# Designing an antibody Fv against a thioredoxin domain

A tryptophan, with its broad indole ring, sits in a loop just ahead of a closely spaced pair of cysteines in our target, a thioredoxin domain-containing protein. The binder is an antibody Fv, with its heavy and light chains each numbered sequentially. All structures and binding changes here are computed, and none has been confirmed by experiment.

Target: MRKIVICGAKWCTPCKHVLNTLRVQVEQERPGTTEYIDLQEEPQAIDKYKVYKIPMVILEEDGKPLRSYVGTYPNHLEIVKWLKGELNDRDL

Starting design: VH: QVQLVQSGGGVVQPRRSLRLSCAASGFTFSSYAMHWVRQAPGKGLEWVAVIWFDGRNKYYADSVKGRFTVSRDNSKNTLYLQMNSLRAEDTSVYYCARDPNKGSGYFPFDIVLETWGQGTLVTVSS VL: QPVLTQPPSASGSPGQRVTISCSGSSSDKGLFERNWYQQLPGTAPKLLIYSNNKRPSGVPDRFSGSKSGTSASLAISGLQSEDEAVYYCAAGDLALALGVVFGGGTKLTVL

The two are predicted to dock like this:
Amino acid sequence: MRKIVICGAKWCTPCKHVLNTLRVQVEQERPGTTEYIDLQEEPQAIDKYKVYKIPMVILEEDGKPLRSYVGTYPNHLEIVKWLKGELNDRDL
Amino acid sequence: QVQLVQSGGGVVQPRRSLRLSCAASGFTFSSYAMHWVRQAPGKGLEWVAVIWFDGRNKYYADSVKGRFTVSRDNSKNTLYLQMNSLRAEDTSVYYCARDPNKGSGYFPFDIVLETWGQGTLVTVSS
Amino acid sequence: QPVLTQPPSASGSPGQRVTISCSGSSSDKGLFERNWYQQLPGTAPKLLIYSNNKRPSGVPDRFSGSKSGTSASLAISGLQSEDEAVYYCAAGDLALALGVVFGGGTKLTVL
Repeated sequence: MRKIVICGAKWCTPCKHVLNTLRVQVEQERPGTTEYIDLQEEPQAIDKYKVYKIPMVILEEDGKPLRSYVGTYPNHLEIVKWLKGELNDRDL
Repeated sequence: QVQLVQSGGGVVQPRRSLRLSCAASGFTFSSYAMHWVRQAPGKGLEWVAVIWFDGRNKYYADSVKGRFTVSRDNSKNTLYLQMNSLRAEDTSVYYCARDPNKGSGYFPFDIVLETWGQGTLVTVSS
Repeated sequence: QPVLTQPPSASGSPGQRVTISCSGSSSDKGLFERNWYQQLPGTAPKLLIYSNNKRPSGVPDRFSGSKSGTSASLAISGLQSEDEAVYYCAAGDLALALGVVFGGGTKLTVL
């Protein structure tokens, strides 16, 4: 099962922007395929996803992180194609 | 070359107000986050506030939240700290400091106070 | 319970090596890099070490830093009388956004 994971924090304005744009767009096309992790509530995610900057967007398949992005992200249409299995993570 | 020159300190009575200034030179002020840090006499350093490069995002220590306001005027290269409802425990030397992180796009986990002002003493006494 | 814990004092003789510890109390201190500041008597603090182990221009290489997990260490080799100062470790904190937490400071005495 493919999903994206977004790591952030409550005070993070760029994180809010990702949640209000990219996440909303992906959920509209593929409901239930995104997860948001607040690092203040779930600090163990820092080690799991090797978080070094936020917001961080992670492509995850069957619980395993494949690729991560900071600063610049694939657009929602590319992410939706990947979620459908129409792209490999290397194509992003 | 990079300089932060502070002004505006002094002796004030409790419950009164004071405004500190920190004039920047030698760098593009609008590209940097700025911080206030204080030190009570004979005590350690205490972080007070940060303001992002554009003046829109501001964060405060719990000890000053609701009483202090950080601001900046990027056209005048000046950082301010408005201190209201002053208390005896606010007596400190106040420092401004430059952070190379401007706070846009992402947040790094390396918060560095590269350059400090000379400090301004604020004494709150009756 | 302090977020960053340092010993209140340290001492050494000229030419010796001294280390100053900095222990983080929460797991996010494993994420945040450690910085160190030197405060000479009557002066503003000065950045001494950033990004755990990097020195700004003008800081001698006898000052070094390291970090392992939530704990960090400052080492001063070839100790000199002018190294007598208070040393603060610092890190960010997820609860403070881009704010900074300082340790209590370590007063270094050169004997």

At the start, heavy Phe107 in CDR-H3 lies against target Trp11, Cys12, Pro14 and Ile54, and forms a backbone hydrogen bond with Ile54. Heavy Phe109 covers the target loop from Val51 to Ile54, while light CDR-L3 meets target Trp11, Leu39 and Gln40. Each variant is built on and compared with the working design, the best one so far.

## 1. Light Asp28Val

Light Asp28Val is a predicted loss for binding. The CDR-L1 aspartate has no stable contact with the target, yet with valine the complex can no longer be modelled reliably. The contacts do not explain this.

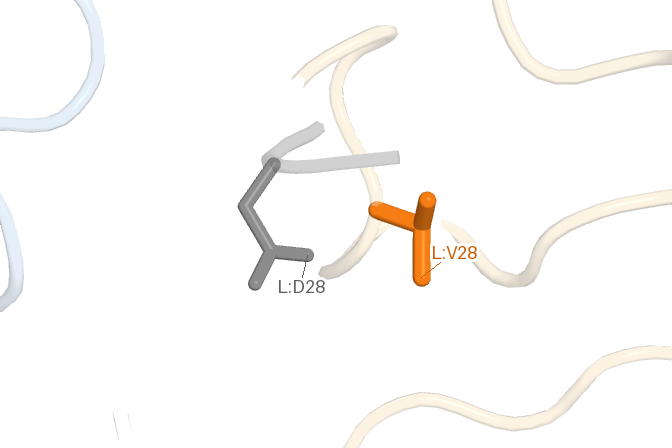
Light Asp28Val is overlaid on the earlier pose, old side chain gray and new orange, with no target residue (blue in these close-ups) near enough to draw. The close-ups each come from a single predicted structure, whose polar contacts are dashed; the text counts only contacts that most of the models share.

## 2. Heavy Asn57Gly + Tyr59His + Gly105Ser + Pro108Leu

Put simply, these substitutions are expected to make the binder stick less tightly. In CDR-H2, heavy Asn57 hydrogen-bonds to target Thr13 and heavy Tyr59 to the backbone of target Trp11; the two CDR-H3 residues only graze the surface. No dependable pose emerges. Glycine cannot supply asparagine's side-chain bond, but no single substitution can be blamed.

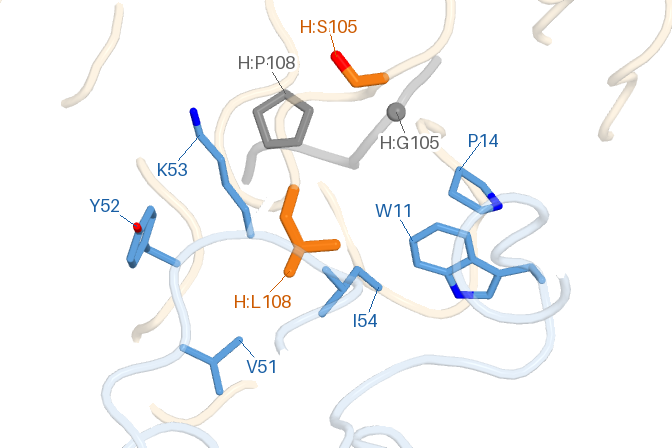
Heavy Pro108Leu + Gly105Ser are overlaid on the earlier pose near target Trp11, Pro14, Tyr52 and Lys53.

## 3. Heavy Asn57Asp + Tyr106Glu + light Leu31Arg + Leu94Asn

Predicted affinity decreases with these substitutions, and the binder's placement becomes uncertain. Heavy Tyr106 originally rests on target Lys53, light Leu31 on Ile46, and light Leu94 on Leu39 and Gln40. Swapping so much nonpolar surface for polar groups may be costly, and the partner of target Thr13 changes too.

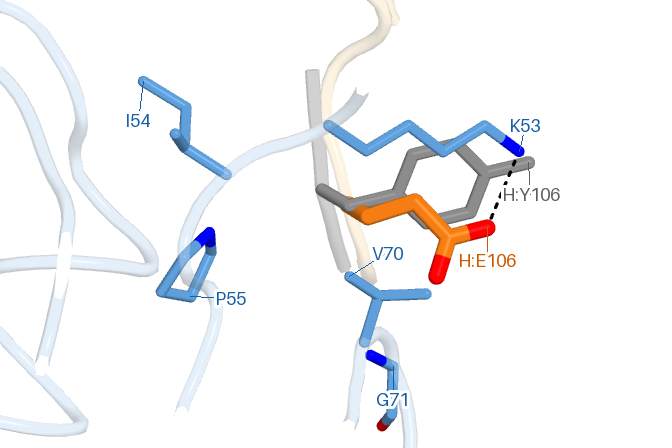
Heavy Tyr106Glu is shown with target Lys53, Val70 and Gly71.

## 4. Heavy Tyr106Lys

The heavy Tyr106Lys variant is predicted to lose affinity, and it yields no trustworthy pose. It replaces a ring lying against target Lys53 with a second positive charge, so repulsion is a plausible cause.

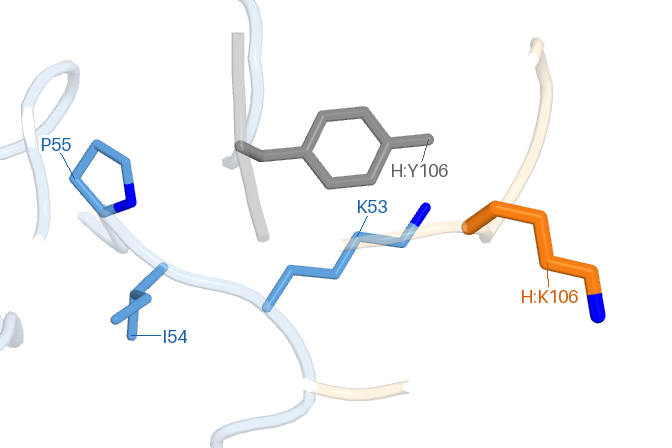
Heavy Tyr106Lys is overlaid on the earlier pose beside target Lys53, Ile54 and Pro55.

## 5. Heavy Tyr106Pro + light Leu31His + Ala97Phe

This combination is classed as affinity-reducing in the prediction. The original residues touch target Lys53, Ile46 and Trp11, respectively; where their replacements sit is unresolved. Proline could distort CDR-H3, or phenylalanine could crowd target Trp11, but the variant cannot separate these possibilities.

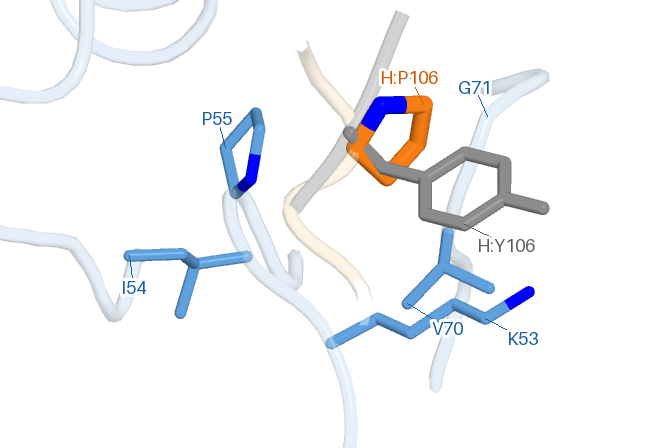
Heavy Tyr106Pro is shown with target Lys53, Pro55 and Val70.

## 6. Heavy Trp52Phe + Phe107Val + Pro108Tyr + Phe109Arg

This set is a computed loss for binding, and no convincing complex forms in the model. It shrinks heavy Trp52, which rests on target Pro14, enlarges the peripheral heavy Pro108, and removes both CDR-H3 phenylalanines. Valine probably covers too little around target Trp11, while arginine brings positive charge toward target Lys53.

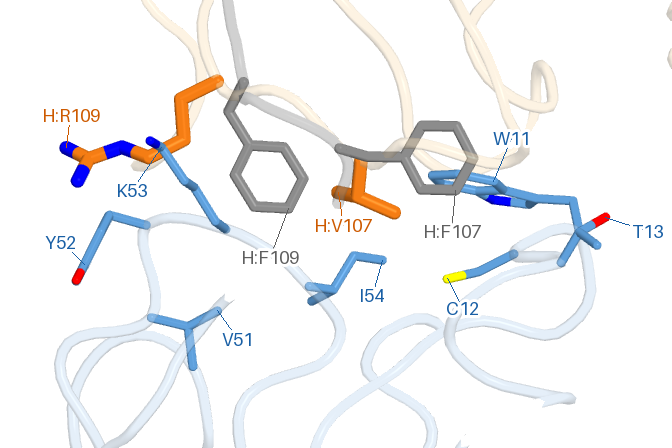
Heavy Phe107Val + Phe109Arg are overlaid on the earlier pose near target Trp11, Cys12, Tyr52 and Lys53.

## 7. Light Ala95Asn

Light Ala95Asn is expected to make the binder stick more tightly, and it joins the working design. Both the old and new CDR-L3 side chains only brush target Gln40. The new contacts appear elsewhere: light Lys29 forms a salt bridge with target Asp47, and the light Leu94 backbone hydrogen-bonds to Gln40. The benefit may therefore come from how the loops settle.

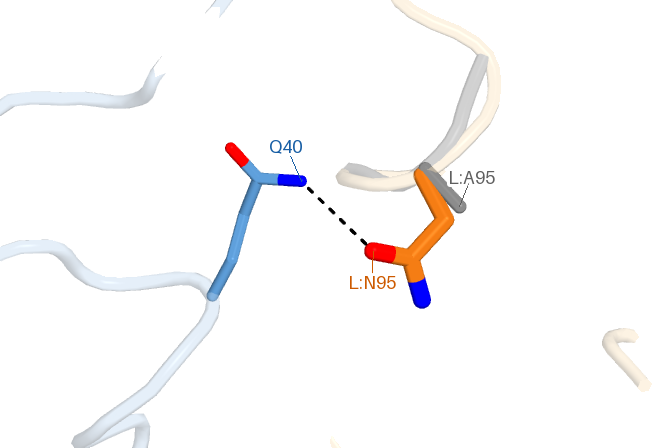
Light Ala95Asn is shown beside target Gln40.

## 8. Heavy Gly105Asn

Predicted affinity falls sharply with heavy Gly105Asn. The glycine skims target Pro14, Pro55 and Tyr73, while the asparagine variant cannot be placed with confidence. In this version of CDR-H3, an added side chain may be hard to accommodate.

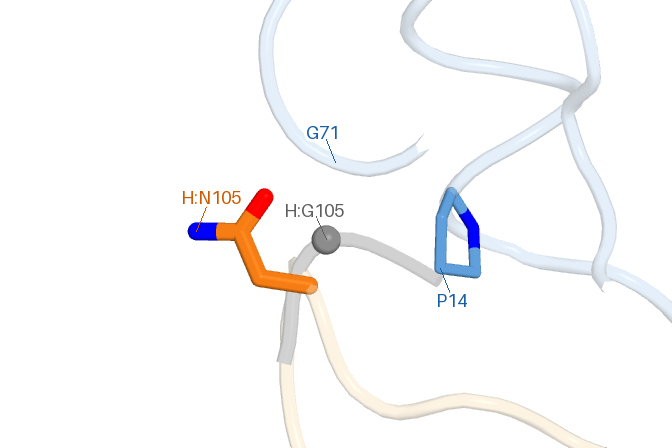
Heavy Gly105Asn is shown with target Pro14 and Gly71.

## 9. Heavy Gly105Asn + Phe109Leu + light Ala97Gly

This variant is predicted to gain affinity and becomes the working design. Heavy Asn105 now rests against target Gly71 and hydrogen-bonds to its backbone. Heavy Leu109 gives up the phenylalanine's contacts with target Trp11 and Lys53, but reaches Ile46 and Val51 and forms a backbone hydrogen bond with Tyr52. Light Gly97 largely withdraws from target Trp11.

Elsewhere, light Leu31 and Phe32 gain contacts with the target helix at Pro43 and Ile46, while the two bonds gained in variant 7 disappear. Since heavy Gly105Asn fares badly alone, one or both smaller companions may let the binder reseat and accommodate it.

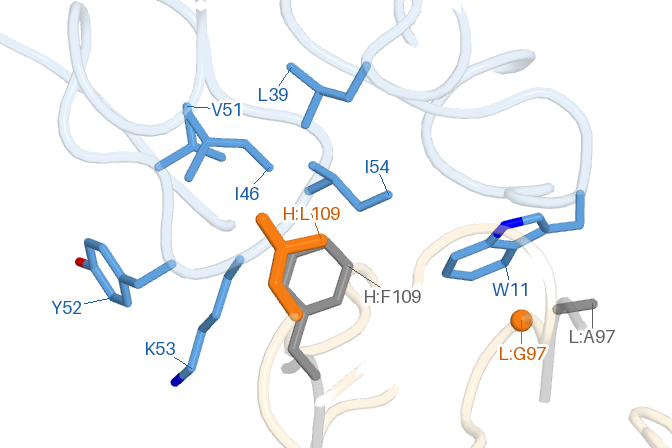
Heavy Phe109Leu + light Ala97Gly are shown with target Trp11, Ile46, Val51 and Tyr52.

## 10. Heavy Asn105Leu + Phe107Leu + light Leu94Tyr

The prediction classes this trio as strongly affinity-reducing, with no reliable pose. Leucine at heavy 105 cannot make the side-chain bond to target Gly71, and at heavy 107 it offers no flat ring to target Trp11, Cys12 and Pro14. Tyrosine at light 94 adds bulk near target Leu39. Any of these could contribute.

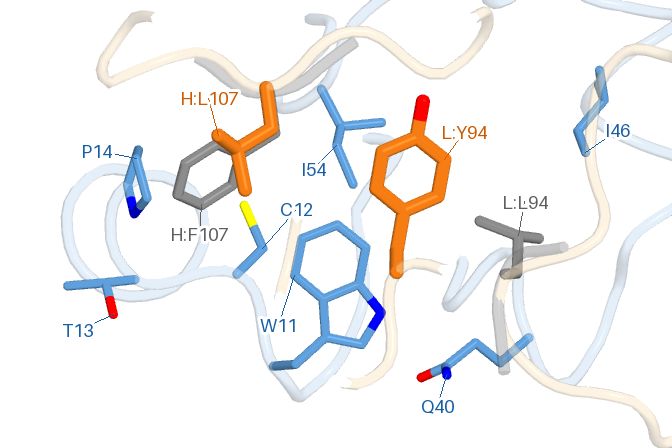
Heavy Phe107Leu + light Leu94Tyr are shown with target Trp11, Cys12, Pro14 and Gln40.

## 11. Heavy Tyr106Glu

Heavy Tyr106Glu is predicted to be roughly binding-neutral, so tyrosine stays. The tyrosine hydrogen-bonds to target Lys53 and lies against it and Val70. Glutamate loses Val70, but forms a salt bridge with Lys53 and a hydrogen bond to the Gly71 backbone. Charge pairing seems to offset the lost ring, consistent with the setback from lysine here.

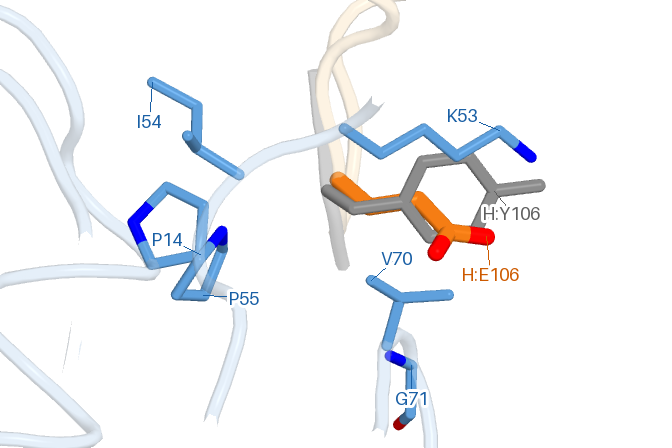
Heavy Tyr106Glu is shown with target Lys53, Val70 and Gly71.

## 12. Heavy Ser31Asn + Asn101Gln + light Asn95Ser + Gly97Ala

Put simply, this set is expected to make the binder stick far less tightly, and its pose is unresolved. Heavy Ser31 and Asn101 have little or no target contact. Light Asn95, however, now hydrogen-bonds to target Gln40, which serine may be too short to reach, and alanine restores a methyl group near target Trp11. The cause is not isolated.

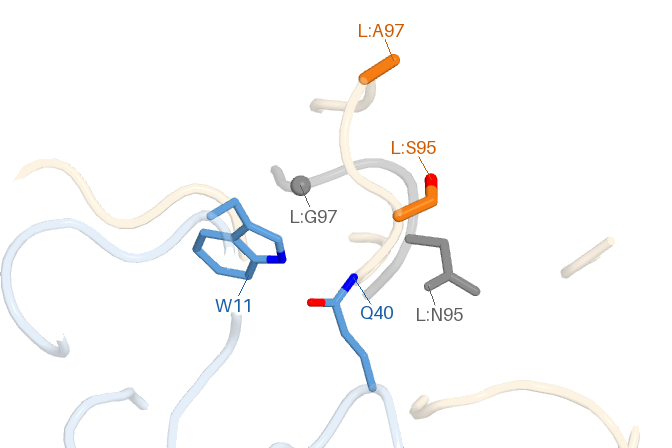
Light Asn95Ser + Gly97Ala are shown with target Trp11 and Gln40.

## 13. Heavy Pro108Ser

Predicted affinity increases with heavy Pro108Ser, which is carried forward. Serine, like proline, makes only glancing contact with target Tyr52 and Lys53. Heavy Trp52 gains contact with target Trp11 and heavy Tyr106 with Gly71, while heavy Leu109 leaves Ile46. Removing proline's backbone constraint may let CDR-H3 seat better.

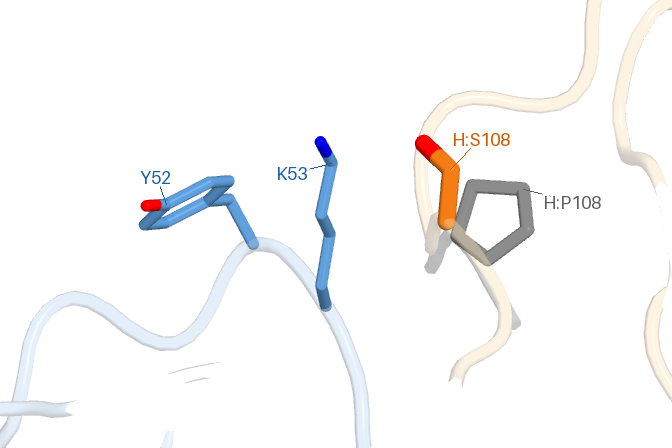
Heavy Pro108Ser is shown beside target Tyr52 and Lys53.

## 14. Heavy Tyr106Phe + Ser108Asp + light Leu31Pro + Leu98Ile

This variant is predicted to lose affinity. Heavy Phe106 and Asp108 both touch target Lys53, and light Ile98 keeps the leucine's contact with Trp11. Light Pro31 retains target Ile46 but loses Pro43 and Asp47. Heavy Trp52 also leaves target Trp11, although heavy Tyr59 regains its bond to that residue's backbone. Thinner coverage of the helix and the tryptophan may explain the decline.

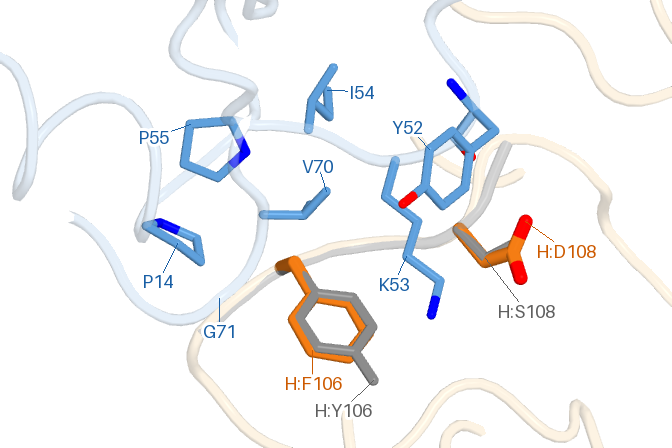
Heavy Tyr106Phe + Ser108Asp are shown with target Tyr52, Lys53, Val70 and Gly71.

## 15. Light Asn95Leu

Light Asn95Leu is classed as strongly affinity-reducing in the prediction. Leucine lies against target Leu39 and Gln40 but cannot keep asparagine's hydrogen bond to Gln40. The light Leu94 backbone also loses its bond to target Trp11, and heavy Tyr106 leaves Gly71. Added nonpolar contact apparently does not repay the lost polar bonds.

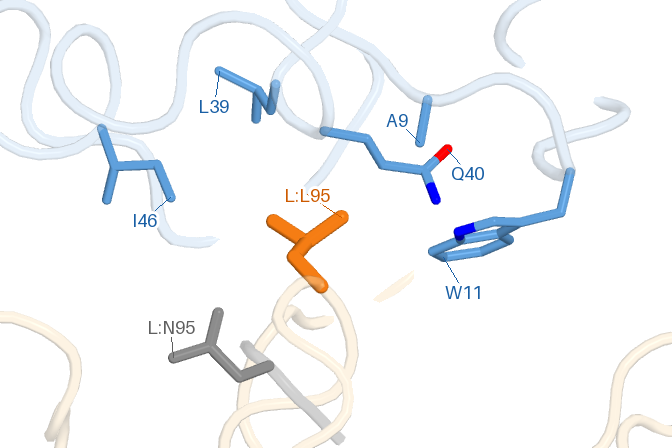
Light Asn95Leu is shown with the old binder overlaid on the new pose, near target Trp11, Leu39 and Gln40.

## 16. Light Asp28Val + Leu31Tyr + Gly92Met + Leu94Ile

These substitutions together are a predicted gain for binding, and all are kept. Light Val28 and Met92, at positions with no stable contact before, reach target Pro43 and Trp11, respectively. Light Tyr31 stays on target Pro43 and trades Ile46 and Asp47 for Gln44. Light Ile94 keeps target Leu39 and the backbone bond to Trp11, and extends its packing to Ala9, Trp11 and Gln40.

Heavy Asn105 and Tyr106 lose their contacts with target Gly71, so broader light-chain packing seems to outweigh these. No substitution earns the credit alone; light Asp28Val by itself is unfavorable in the starting design.

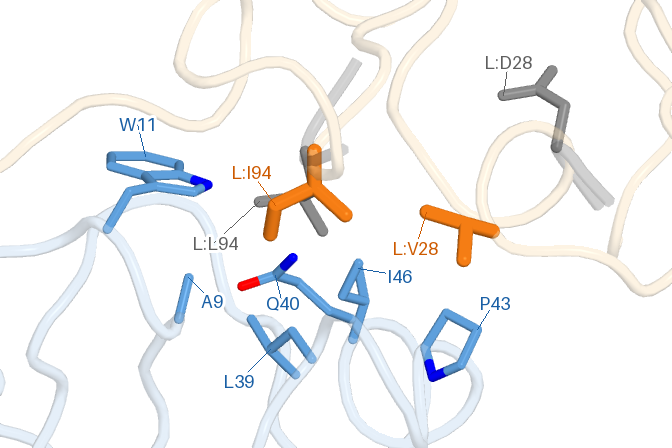
Light Leu94Ile + Asp28Val are shown with target Ala9, Trp11, Leu39, Gln40 and Pro43.

## The final design

Variant 16 is the best overall, with a confidently modelled interface and far better predicted binding than the start. It carries heavy Gly105Asn + Pro108Ser + Phe109Leu and light Asp28Val + Leu31Tyr + Gly92Met + Leu94Ile + Ala95Asn + Ala97Gly.

Final design: VH: QVQLVQSGGGVVQPRRSLRLSCAASGFTFSSYAMHWVRQAPGKGLEWVAVIWFDGRNKYYADSVKGRFTVSRDNSKNTLYLQMNSLRAEDTSVYYCARDPNKGSNYFSLDIVLETWGQGTLVTVSS VL: QPVLTQPPSASGSPGQRVTISCSGSSSVKGYFERNWYQQLPGTAPKLLIYSNNKRPSGVPDRFSGSKSGTSASLAISGLQSEDEAVYYCAAMDINLGLGVVFGGGTKLTVL

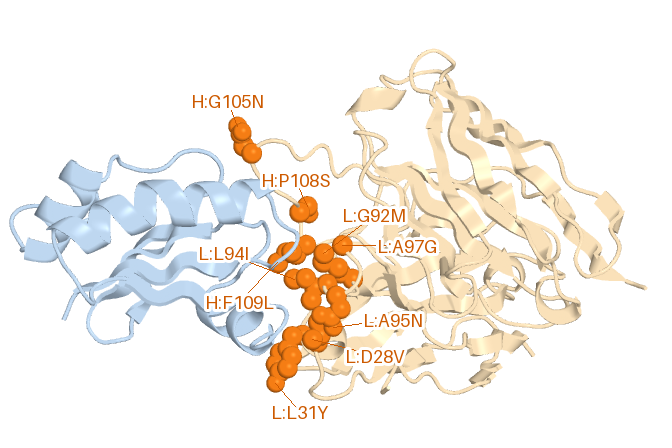
The whole final complex shows the target in pale blue, the binder in pale orange, and side chains that differ from the start as orange spheres.

## What this target wants

The predictions favor surrounding target Trp11 with aromatic and aliphatic side chains: heavy Trp52 and Phe107, and light Met92, Ile94 and Leu98. Heavy Phe107 and Leu109 also form backbone hydrogen bonds with target Ile54 and Tyr52. On the target helix, light Val28, Tyr31 and Phe32 supply nonpolar surface for Pro43, Gln44 and Ile46. Most of these choices are supported only in combination.

Single substitutions give firmer guidance. The predictions favor asparagine at light 95, facing target Gln40, serine over proline at heavy 108, and tyrosine or glutamate at heavy 106, facing target Lys53. They argue against lysine at heavy 106 and leucine at light 95, and more tentatively against shrinking heavy Phe107. Heavy Asn105 and light Val28 appear in improved designs only alongside other changes, so neither should be assumed to help alone.